Mutating a nanobody against excinuclease ABC subunit C

The target, from bacterial excinuclease ABC subunit C: MATSEHFFYVLECIDGSYYAGYTNDLERRLRVHNEGKGAKYTRGRLPVRYVYREMYETKREAMQAEYQFKTLNRSQKEQYIRKERTE

The starting nanobody: QVQLQESGGGLVQPGGSLRLSCAASGFTFSSFNMYWVRQAPEKGLEWVSTILPDGSHTYYKDSVKGRFTVSRDNAKNTLYLQMNSLKPEDAAQYYCATVDDEYGYELYRGQGTQVTVSS

A model of the two together, with the target as the first chain:
């Protein structure tokens, strides 16, 4: 694939909450969030930092990971973030 | 190595004013967003204010808008927070903070300075 960077990412907000998203450019996406130009959720909880990021071959796969993560409760999200790459 | 040192806290009566300072070193201060965050006893950290690298844009938590003013002096590597019309709810340990934008891996903050508002 010519331009195949597709990232699922998780941010930790200043209040300890998590925000999950998708991007093709991790550095730019973090900058957008931390300048207060990102999602409404993060704009009131700055600064944010990456606590998880994973590259996928397709946008669909990365967005599926994002969707799955959003269905998890807090304990499951923490377990997800701490796991090393497995299967 | 990033170092941040807050000062200027103290005890003030409701309606009073304080000016906080944050001395920065170990990084190119003028290239980073800077933040004020605070923590009241037994509570989590709470965002207060943001200022962009050149000072061109400032943002505030709704409850402090019109009372607090963030500013920076890039020549002195110093961040400020002018706090006016202080309320008991503003009492907290105040921290200046930043994040490494290149890797997004590290949150940096100082030791904090205590603001106490007598009620």
């Amino acid at each position: 694939m010519a331009t195949s960077e597709h990232f699922f990412y998780v941010l930790e907000c200043i209040d300890g909450s998590y925000y999950a998203g998708y991007t093709n450019d991790l550095e730019r996406r973090l900058r957008v969030h931390n300048e207060g130009k990102g999602a409404k959720y993060t704009r009131g909880r700055l600064p944010v930092r990456y606590v998880y990021r994973e590259m996928y071959e397709t946008k669909r796969e990365a967005m599926q990971a994002e969707y799955q993560f959003k269905t998890l409760n807090r304990s499951q999200k923490e377990q997800y973030i701490r796991k090393e790459r497995t299967e | 190595q990033v170092q941040l040192q807050e000062s200027g806290g103290g005890l003030v009566q409701p309606g009073g004013s304080l000016r906080l300072s944050c001395a920065a070193s170990g990084f190119t201060f003028s290239s980073f967003n800077m933040y004020w965050v605070r923590q009241a006893p037994e509570k989590g950290l709470e965002w207060v204010s943001t200022i962009l690298p050149d000072g061109s844009h400032t943002y505030y938590k709704d409850s402090v808008k019109g009372r607090f003013t963030v500013s920076r002096d890039n020549a002195k590597n110093t961040l400020y927070l002018q706090m006016n019309s202080l309320k008991p709810e503003d009492a907290a340990q105040y921290y200046c903070a930043t994040v490494d934008d290149e890797y997004g891996y590290e949150l940096y903050r100082g030791q904090g300075t205590q603001v106490t508002v007598s009620s």

Residues are numbered sequentially along each chain, without an antibody numbering scheme. All structures were computed, and every statement about binding is a prediction drawn from those models rather than a measurement.

The site on the target spanned helical residues including Asn34 and Glu35, the stretch from Gly44 to Pro47, a loop carrying Ile14, and strand residues Tyr50 and Arg53. The nanobody engaged it with all three binding loops: Asn33 and Tyr35 in CDR1, Leu52 in CDR2, and Val99, Gly104 and Tyr105 in CDR3. From its framework, Val37 and Leu45 lay against target Ile14, while Trp47 covered target Gly44, Arg45 and Leu46. Each mutant was made from, and compared with, the best design so far.

The first mutant combined Thr50Val in CDR2 with Gly104Ala in CDR3 and gave a large predicted loss of binding. Binder Thr50 had only grazed target Asn34 and Leu46, whereas Gly104 had formed a backbone-to-backbone hydrogen bond with target Tyr50. The mutant could not be placed reliably on the target. Glycine allows backbone shapes that alanine resists, which may have mattered, but either mutation could have been responsible.

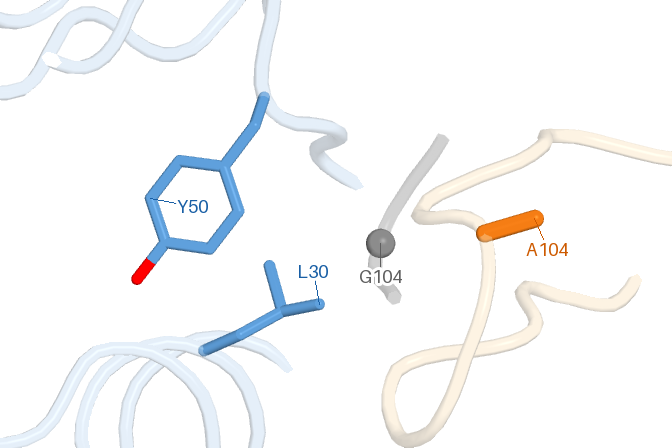
Gly104Ala, overlaid on the earlier pose near target Leu30 and Tyr50, with the old residue gray, the new one orange and the target's residues blue. Dashes in these pictures mark polar contacts in a single prediction; the text follows the consensus of the predictions, so the two can differ.

Asn33Tyr in CDR1, together with Asp101Leu in CDR3, was predicted to impair binding severely. Binder Asn33 had hydrogen-bonded to the backbone of target Asn34, and Asp101 had brushed target Glu27, Leu30 and Arg31. Both small polar side chains became more hydrophobic, but no dependable complex emerged and their effects could not be separated.

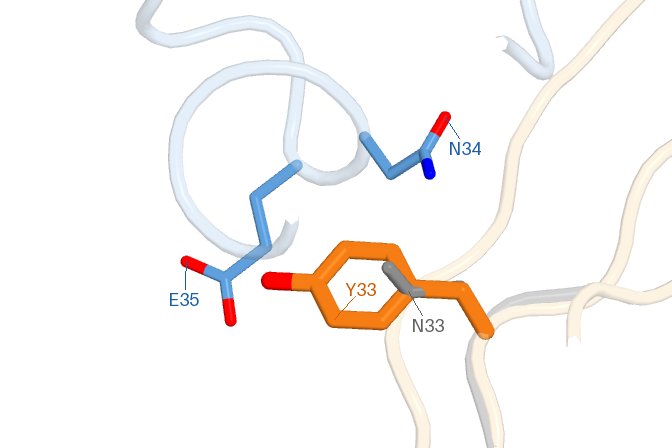
Asn33Tyr, overlaid on the earlier pose beside target Asn34 and Glu35.

Thr50Glu alone produced a large predicted loss. The threonine had sat at the edge of contact with target Asn34 and Leu46, and the mutant's position was uncertain. A longer, charged side chain was probably hard to accommodate so near a hydrophobic leucine.

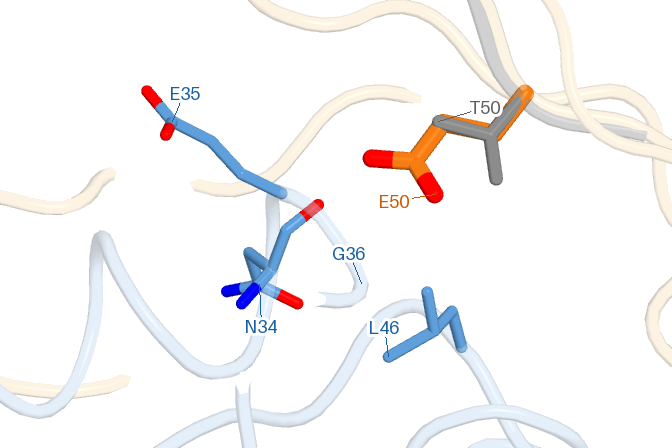
Thr50Glu, overlaid on the earlier pose near target Asn34, Glu35 and Leu46.

Tyr59Asn in CDR2 was predicted to improve binding and was carried forward. The tyrosine had made only glancing contact with target Glu35 and Lys37, and the asparagine had no consistent partner. Elsewhere, binder Leu107 came to rest against target Ile14. Removing a bulky ring may have let the nanobody settle differently, an indirect benefit.

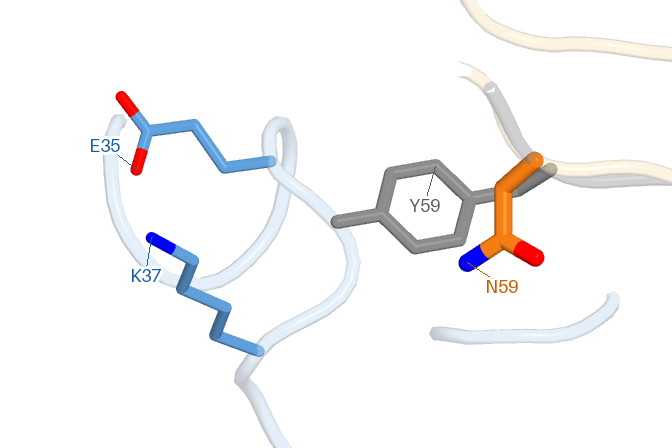
Tyr59Asn with target Glu35 and Lys37.

Tyr35Met in CDR1 led to a large predicted loss. The tyrosine had done two jobs, hydrogen-bonding to the backbone of target Asn34 and packing against target Asn34, Leu46 and Pro47. With methionine, no convincing arrangement was found. Its flexible chain is hydrophobic but offers neither a flat ring nor a hydroxyl, so hydrophobicity alone seemed insufficient.

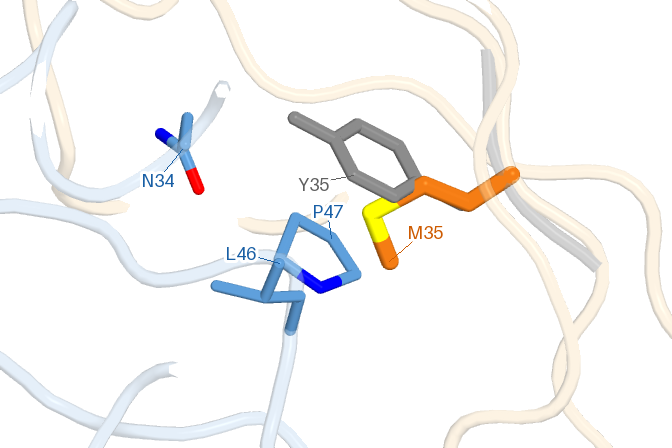
Tyr35Met, overlaid on the earlier pose against target Asn34, Leu46 and Pro47.

The CDR3 pair Val99Leu and Asp101Tyr was predicted to impair binding greatly. Binder Val99 had rested on target Pro47, while Asp101 had lightly touched target Leu30 and Arg31. Enlarging both side chains might have crowded the interface, but the model was too uncertain to show this, and neither mutation was tested alone.

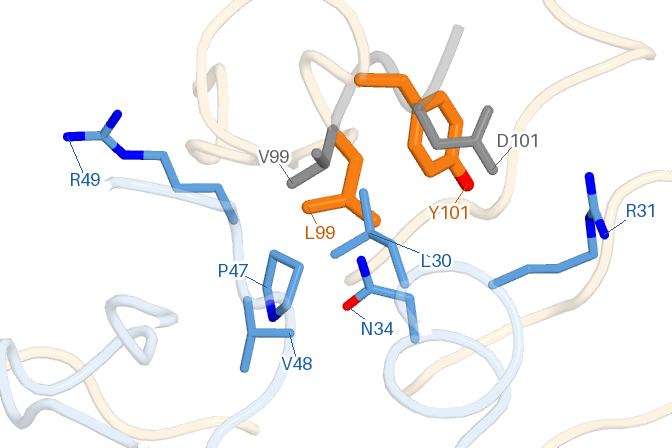
Val99Leu and Asp101Tyr, overlaid on the earlier pose near target Leu30, Arg31 and Pro47.

Tyr105Gly in CDR3 left predicted binding about the same and was not kept. The ring had lain against target Leu30, Tyr50 and Arg53, whereas glycine merely skimmed target Leu30 and Arg49. A side chain could thus look well engaged while apparently adding little net benefit.

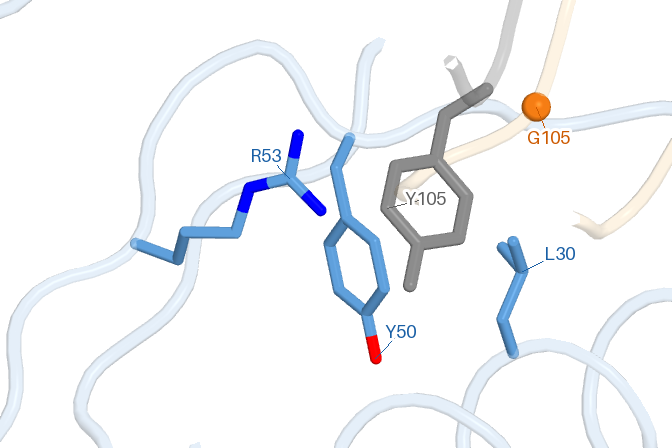
Tyr105Gly with target Leu30, Tyr50 and Arg53.

Combining Tyr35Leu with Leu52Val brought a large predicted loss. Binder Tyr35 had bridged target Asn34, Leu46 and Pro47, and Leu52 had leaned on target Glu35. The mutant had no trustworthy placement. Losing the tyrosine's ring and hydroxyl was a plausible cause, given the methionine result, although shortening residue 52 could also have contributed.

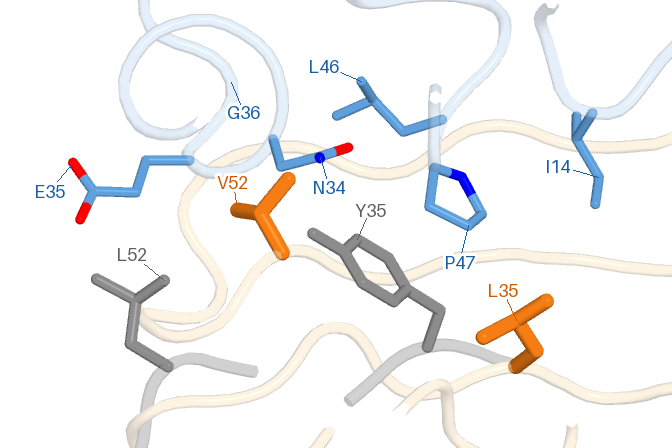
Tyr35Leu and Leu52Val with target Asn34, Glu35, Leu46 and Pro47.

Glu102Ser and Leu107Phe, both in CDR3, gave a predicted gain, and this mutant became the best design so far. Binder Glu102 had scarcely reached target Glu27, and serine made no lasting contact. At position 107, leucine had packed only against target Ile14, but phenylalanine spread across Glu12, Cys13, Ile14, Pro47, Val48 and Arg49. Binder Glu106 also gained a salt bridge to target Arg49. The broad ring probably filled this patch better, though removing a negative charge near target Glu27 may have helped too, so the credit belonged to the pair.

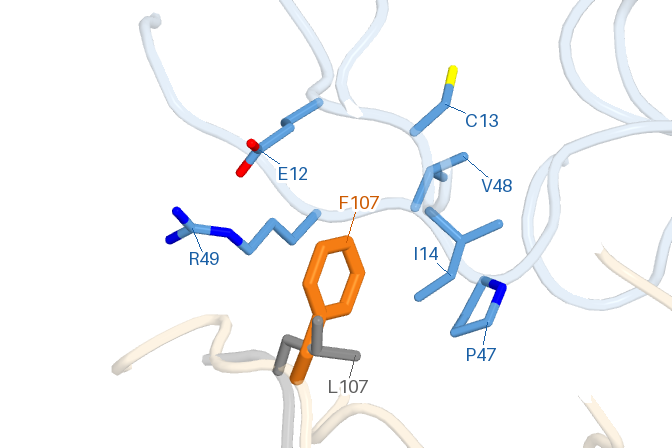
Leu107Phe with target Glu12, Cys13, Ile14, Pro47, Val48 and Arg49.

Phe107Glu was predicted to impair binding sharply. The ring's packing around target Ile14 and Pro47 gave way to a complex that could not be modeled with confidence. Although target Arg49 was nearby, a carboxylate presumably suited neither the nonpolar surface nor the neighboring target Glu12.

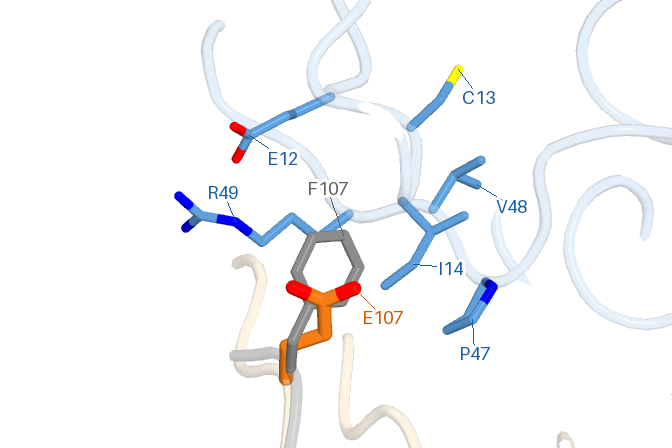
Phe107Glu, overlaid on the earlier pose near target Glu12, Ile14, Pro47 and Arg49.

With Asn33Leu, predicted binding was essentially unchanged, and asparagine was retained. Leucine traded the hydrogen bond to the backbone of target Asn34 for packing against target Asn34 and Glu35, and the salt bridge from binder Glu106 disappeared. The hydrogen bond therefore seemed replaceable, at least by packing from a side chain of similar size.

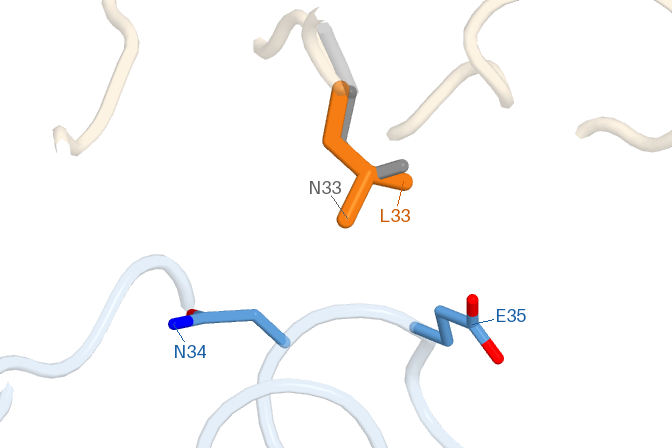
Asn33Leu with target Asn34 and Glu35.

Asn33Tyr, now on its own, caused a large predicted loss. In place of the bond to target Asn34, tyrosine hydrogen-bonded to target Glu35 and pressed against it, while binder Leu52 lost its contact with that same glutamate. The ring appeared to make its contacts at a neighbor's expense.

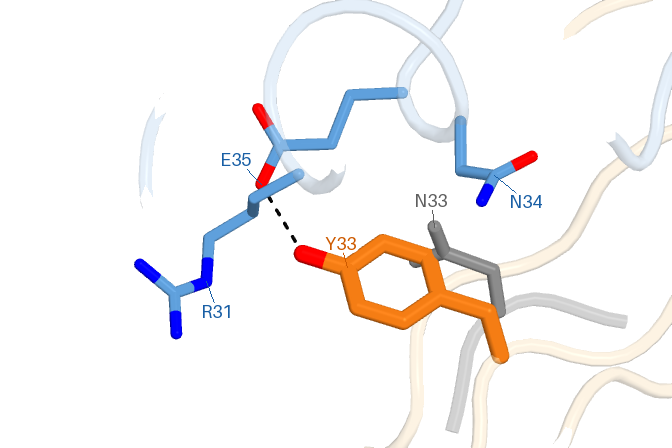
Asn33Tyr with target Arg31, Asn34 and Glu35.

For Tyr35Arg, the predicted loss was large. Tyrosine had bonded to the backbone of target Asn34 and covered target Leu46 and Pro47, but the arginine mutant found no well-defined position. Arginine can donate hydrogen bonds, yet its charged, flexible chain was probably a poor substitute for a ring against leucine and proline.

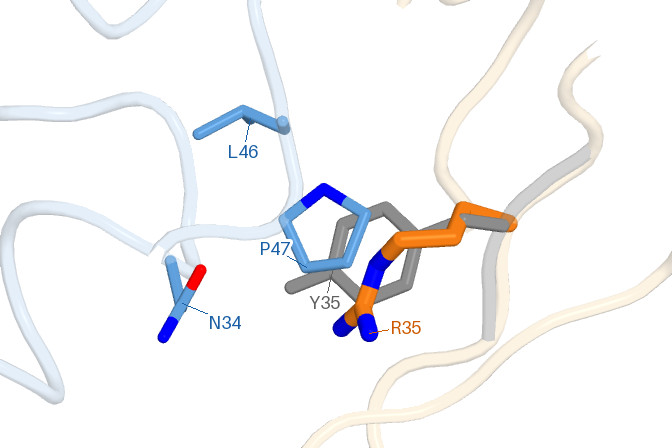
Tyr35Arg, overlaid on the earlier pose against target Asn34, Leu46 and Pro47.

Tyr105Ala made little difference to predicted binding and was set aside. Alanine gave up the packing against target Leu30, Tyr50 and Arg53 and only just reached target Arg49. However, binder Tyr103 took over contact with target Tyr50 and Arg53, and binder Asp101 formed a salt bridge with target Arg31. Together with the glycine result, this suggested that the loop could manage without the ring at 105.

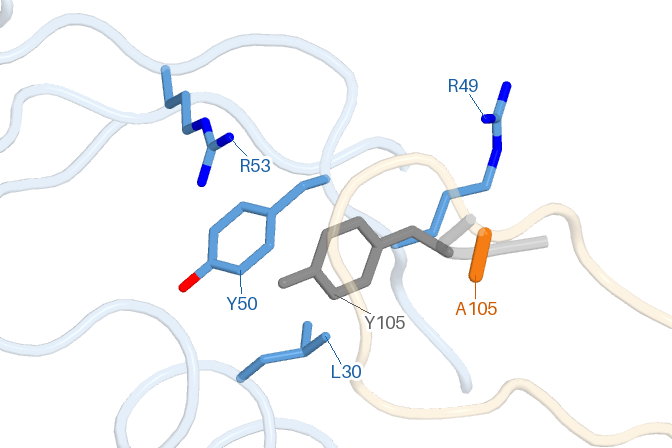
Tyr105Ala with target Leu30, Arg49, Tyr50 and Arg53.

Asp100Asn in CDR3 was predicted to be roughly neutral and was not adopted. Neither side chain held a steady contact with the target, so removing the charge presumably had little to disturb.

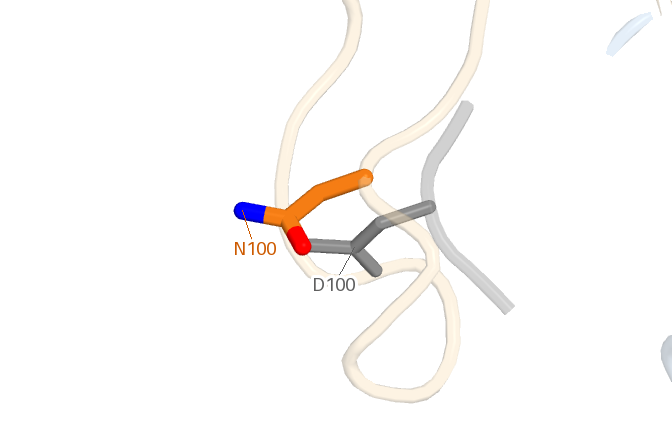
Asp100Asn, with no target residue close enough to be drawn.

Asn33Gln was predicted to impair binding substantially. Glutamine preserved the hydrogen bond to the backbone of target Asn34 and added packing against target Glu35, but binder Leu52 again lost its hold on that residue. Glutamine and tyrosine both reach farther than asparagine or leucine, so length seemed to matter more here than polarity.

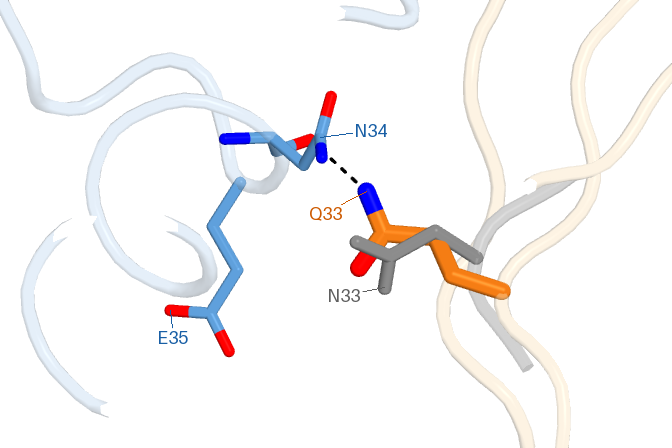
Asn33Gln with target Asn34 and Glu35.

Asp101Leu by itself yielded a predicted gain and joined the best design so far. The aspartate had lacked a stable contact in the parent, whereas leucine nestled against target Leu30 and Asn34. Binder Tyr35 also gained a further hydrogen bond to target Asn34. A nonpolar side chain of moderate size probably suited this face of the helix, covering it without burying a charge. The result pointed to Asn33Tyr as the likelier cause of the loss when the two were paired, although the surrounding sequence had since changed.

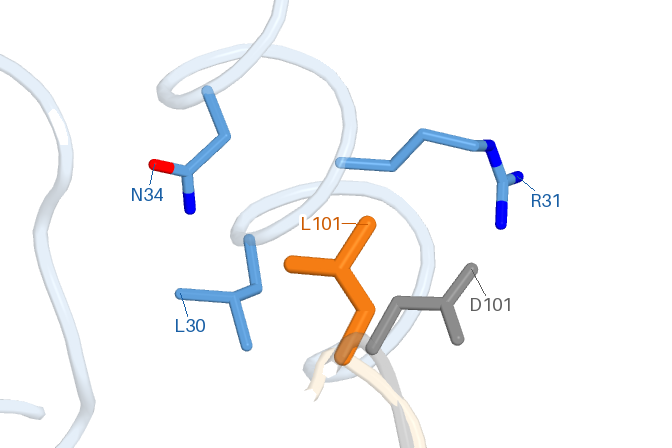
Asp101Leu with target Leu30, Arg31 and Asn34.

Asn59Tyr, which restored the starting residue, resulted in a large predicted loss. Asparagine had been in faint contact with target Glu35, and tyrosine found no regular partner. The nanobody shifted, and target Asn34 lost both the added hydrogen bond from binder Tyr35 and the packing from binder Leu101. Bulk at position 59 again seemed to act indirectly, by altering how the nanobody sat.

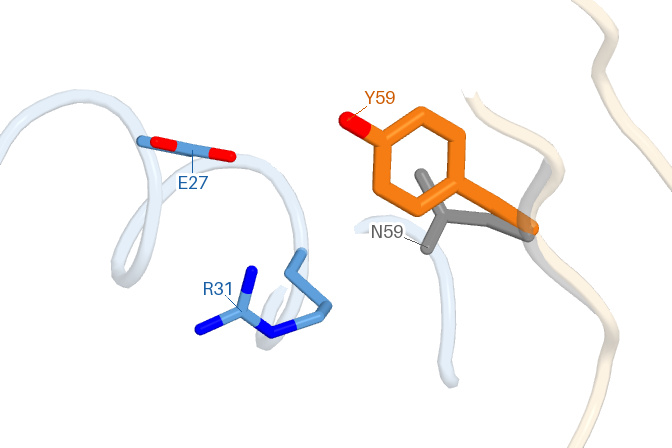
Asn59Tyr near target Glu27 and Arg31, with the previous binder overlaid on the new pose.

His57Thr in CDR2 brought no appreciable change in predicted binding, so histidine stayed. Neither residue engaged the target consistently, which fitted a position outside the working interface.

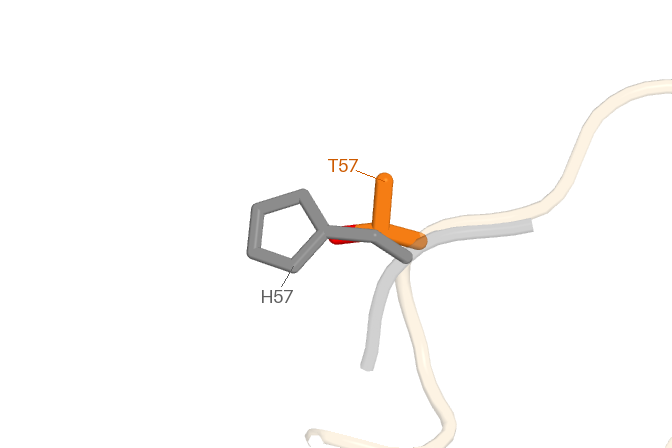
His57Thr, with no target residue near enough to be drawn.

The best design overall carried Tyr59Asn, Asp101Leu, Glu102Ser and Leu107Phe. Its interface was modeled with confidence, and it showed a large predicted gain over the starting nanobody.

Its sequence: QVQLQESGGGLVQPGGSLRLSCAASGFTFSSFNMYWVRQAPEKGLEWVSTILPDGSHTNYKDSVKGRFTVSRDNAKNTLYLQMNSLKPEDAAQYYCATVDLSYGYEFYRGQGTQVTVSS

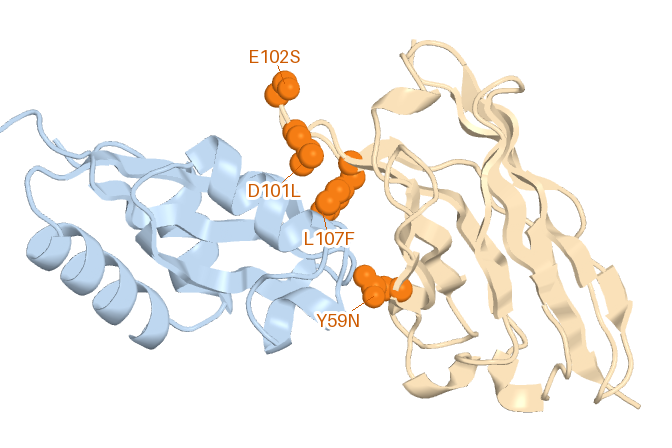
The whole final complex, with the target pale blue, the binder pale orange and the side chains that differ from the start as orange spheres.

For this target, the predictions favored a binder that covered nonpolar surface while hydrogen-bonding to target Asn34. Binder Tyr35 did both, and no replacement tried was tolerated. The models also favored leucine at 101 against target Leu30 and Asn34, and phenylalanine at 107, introduced alongside Ser102, across the patch around target Ile14 and Pro47. Binder Val37, Leu45, Trp47, Leu52 and Val99 supplied further hydrophobic packing, and Glu106 paired with target Arg49, although none of these was mutated alone.

The predictions preferred compact side chains at two other binder positions, asparagine or leucine at 33 and asparagine at 59, and tolerated the changes tried at 57, 100 and 105. They argued against glutamate at 50 or 107, longer side chains at 33, tyrosine at 59 and any loss of Tyr35. Altering Leu52, Val99 or Gly104 also looked risky, but that evidence came only from double mutants.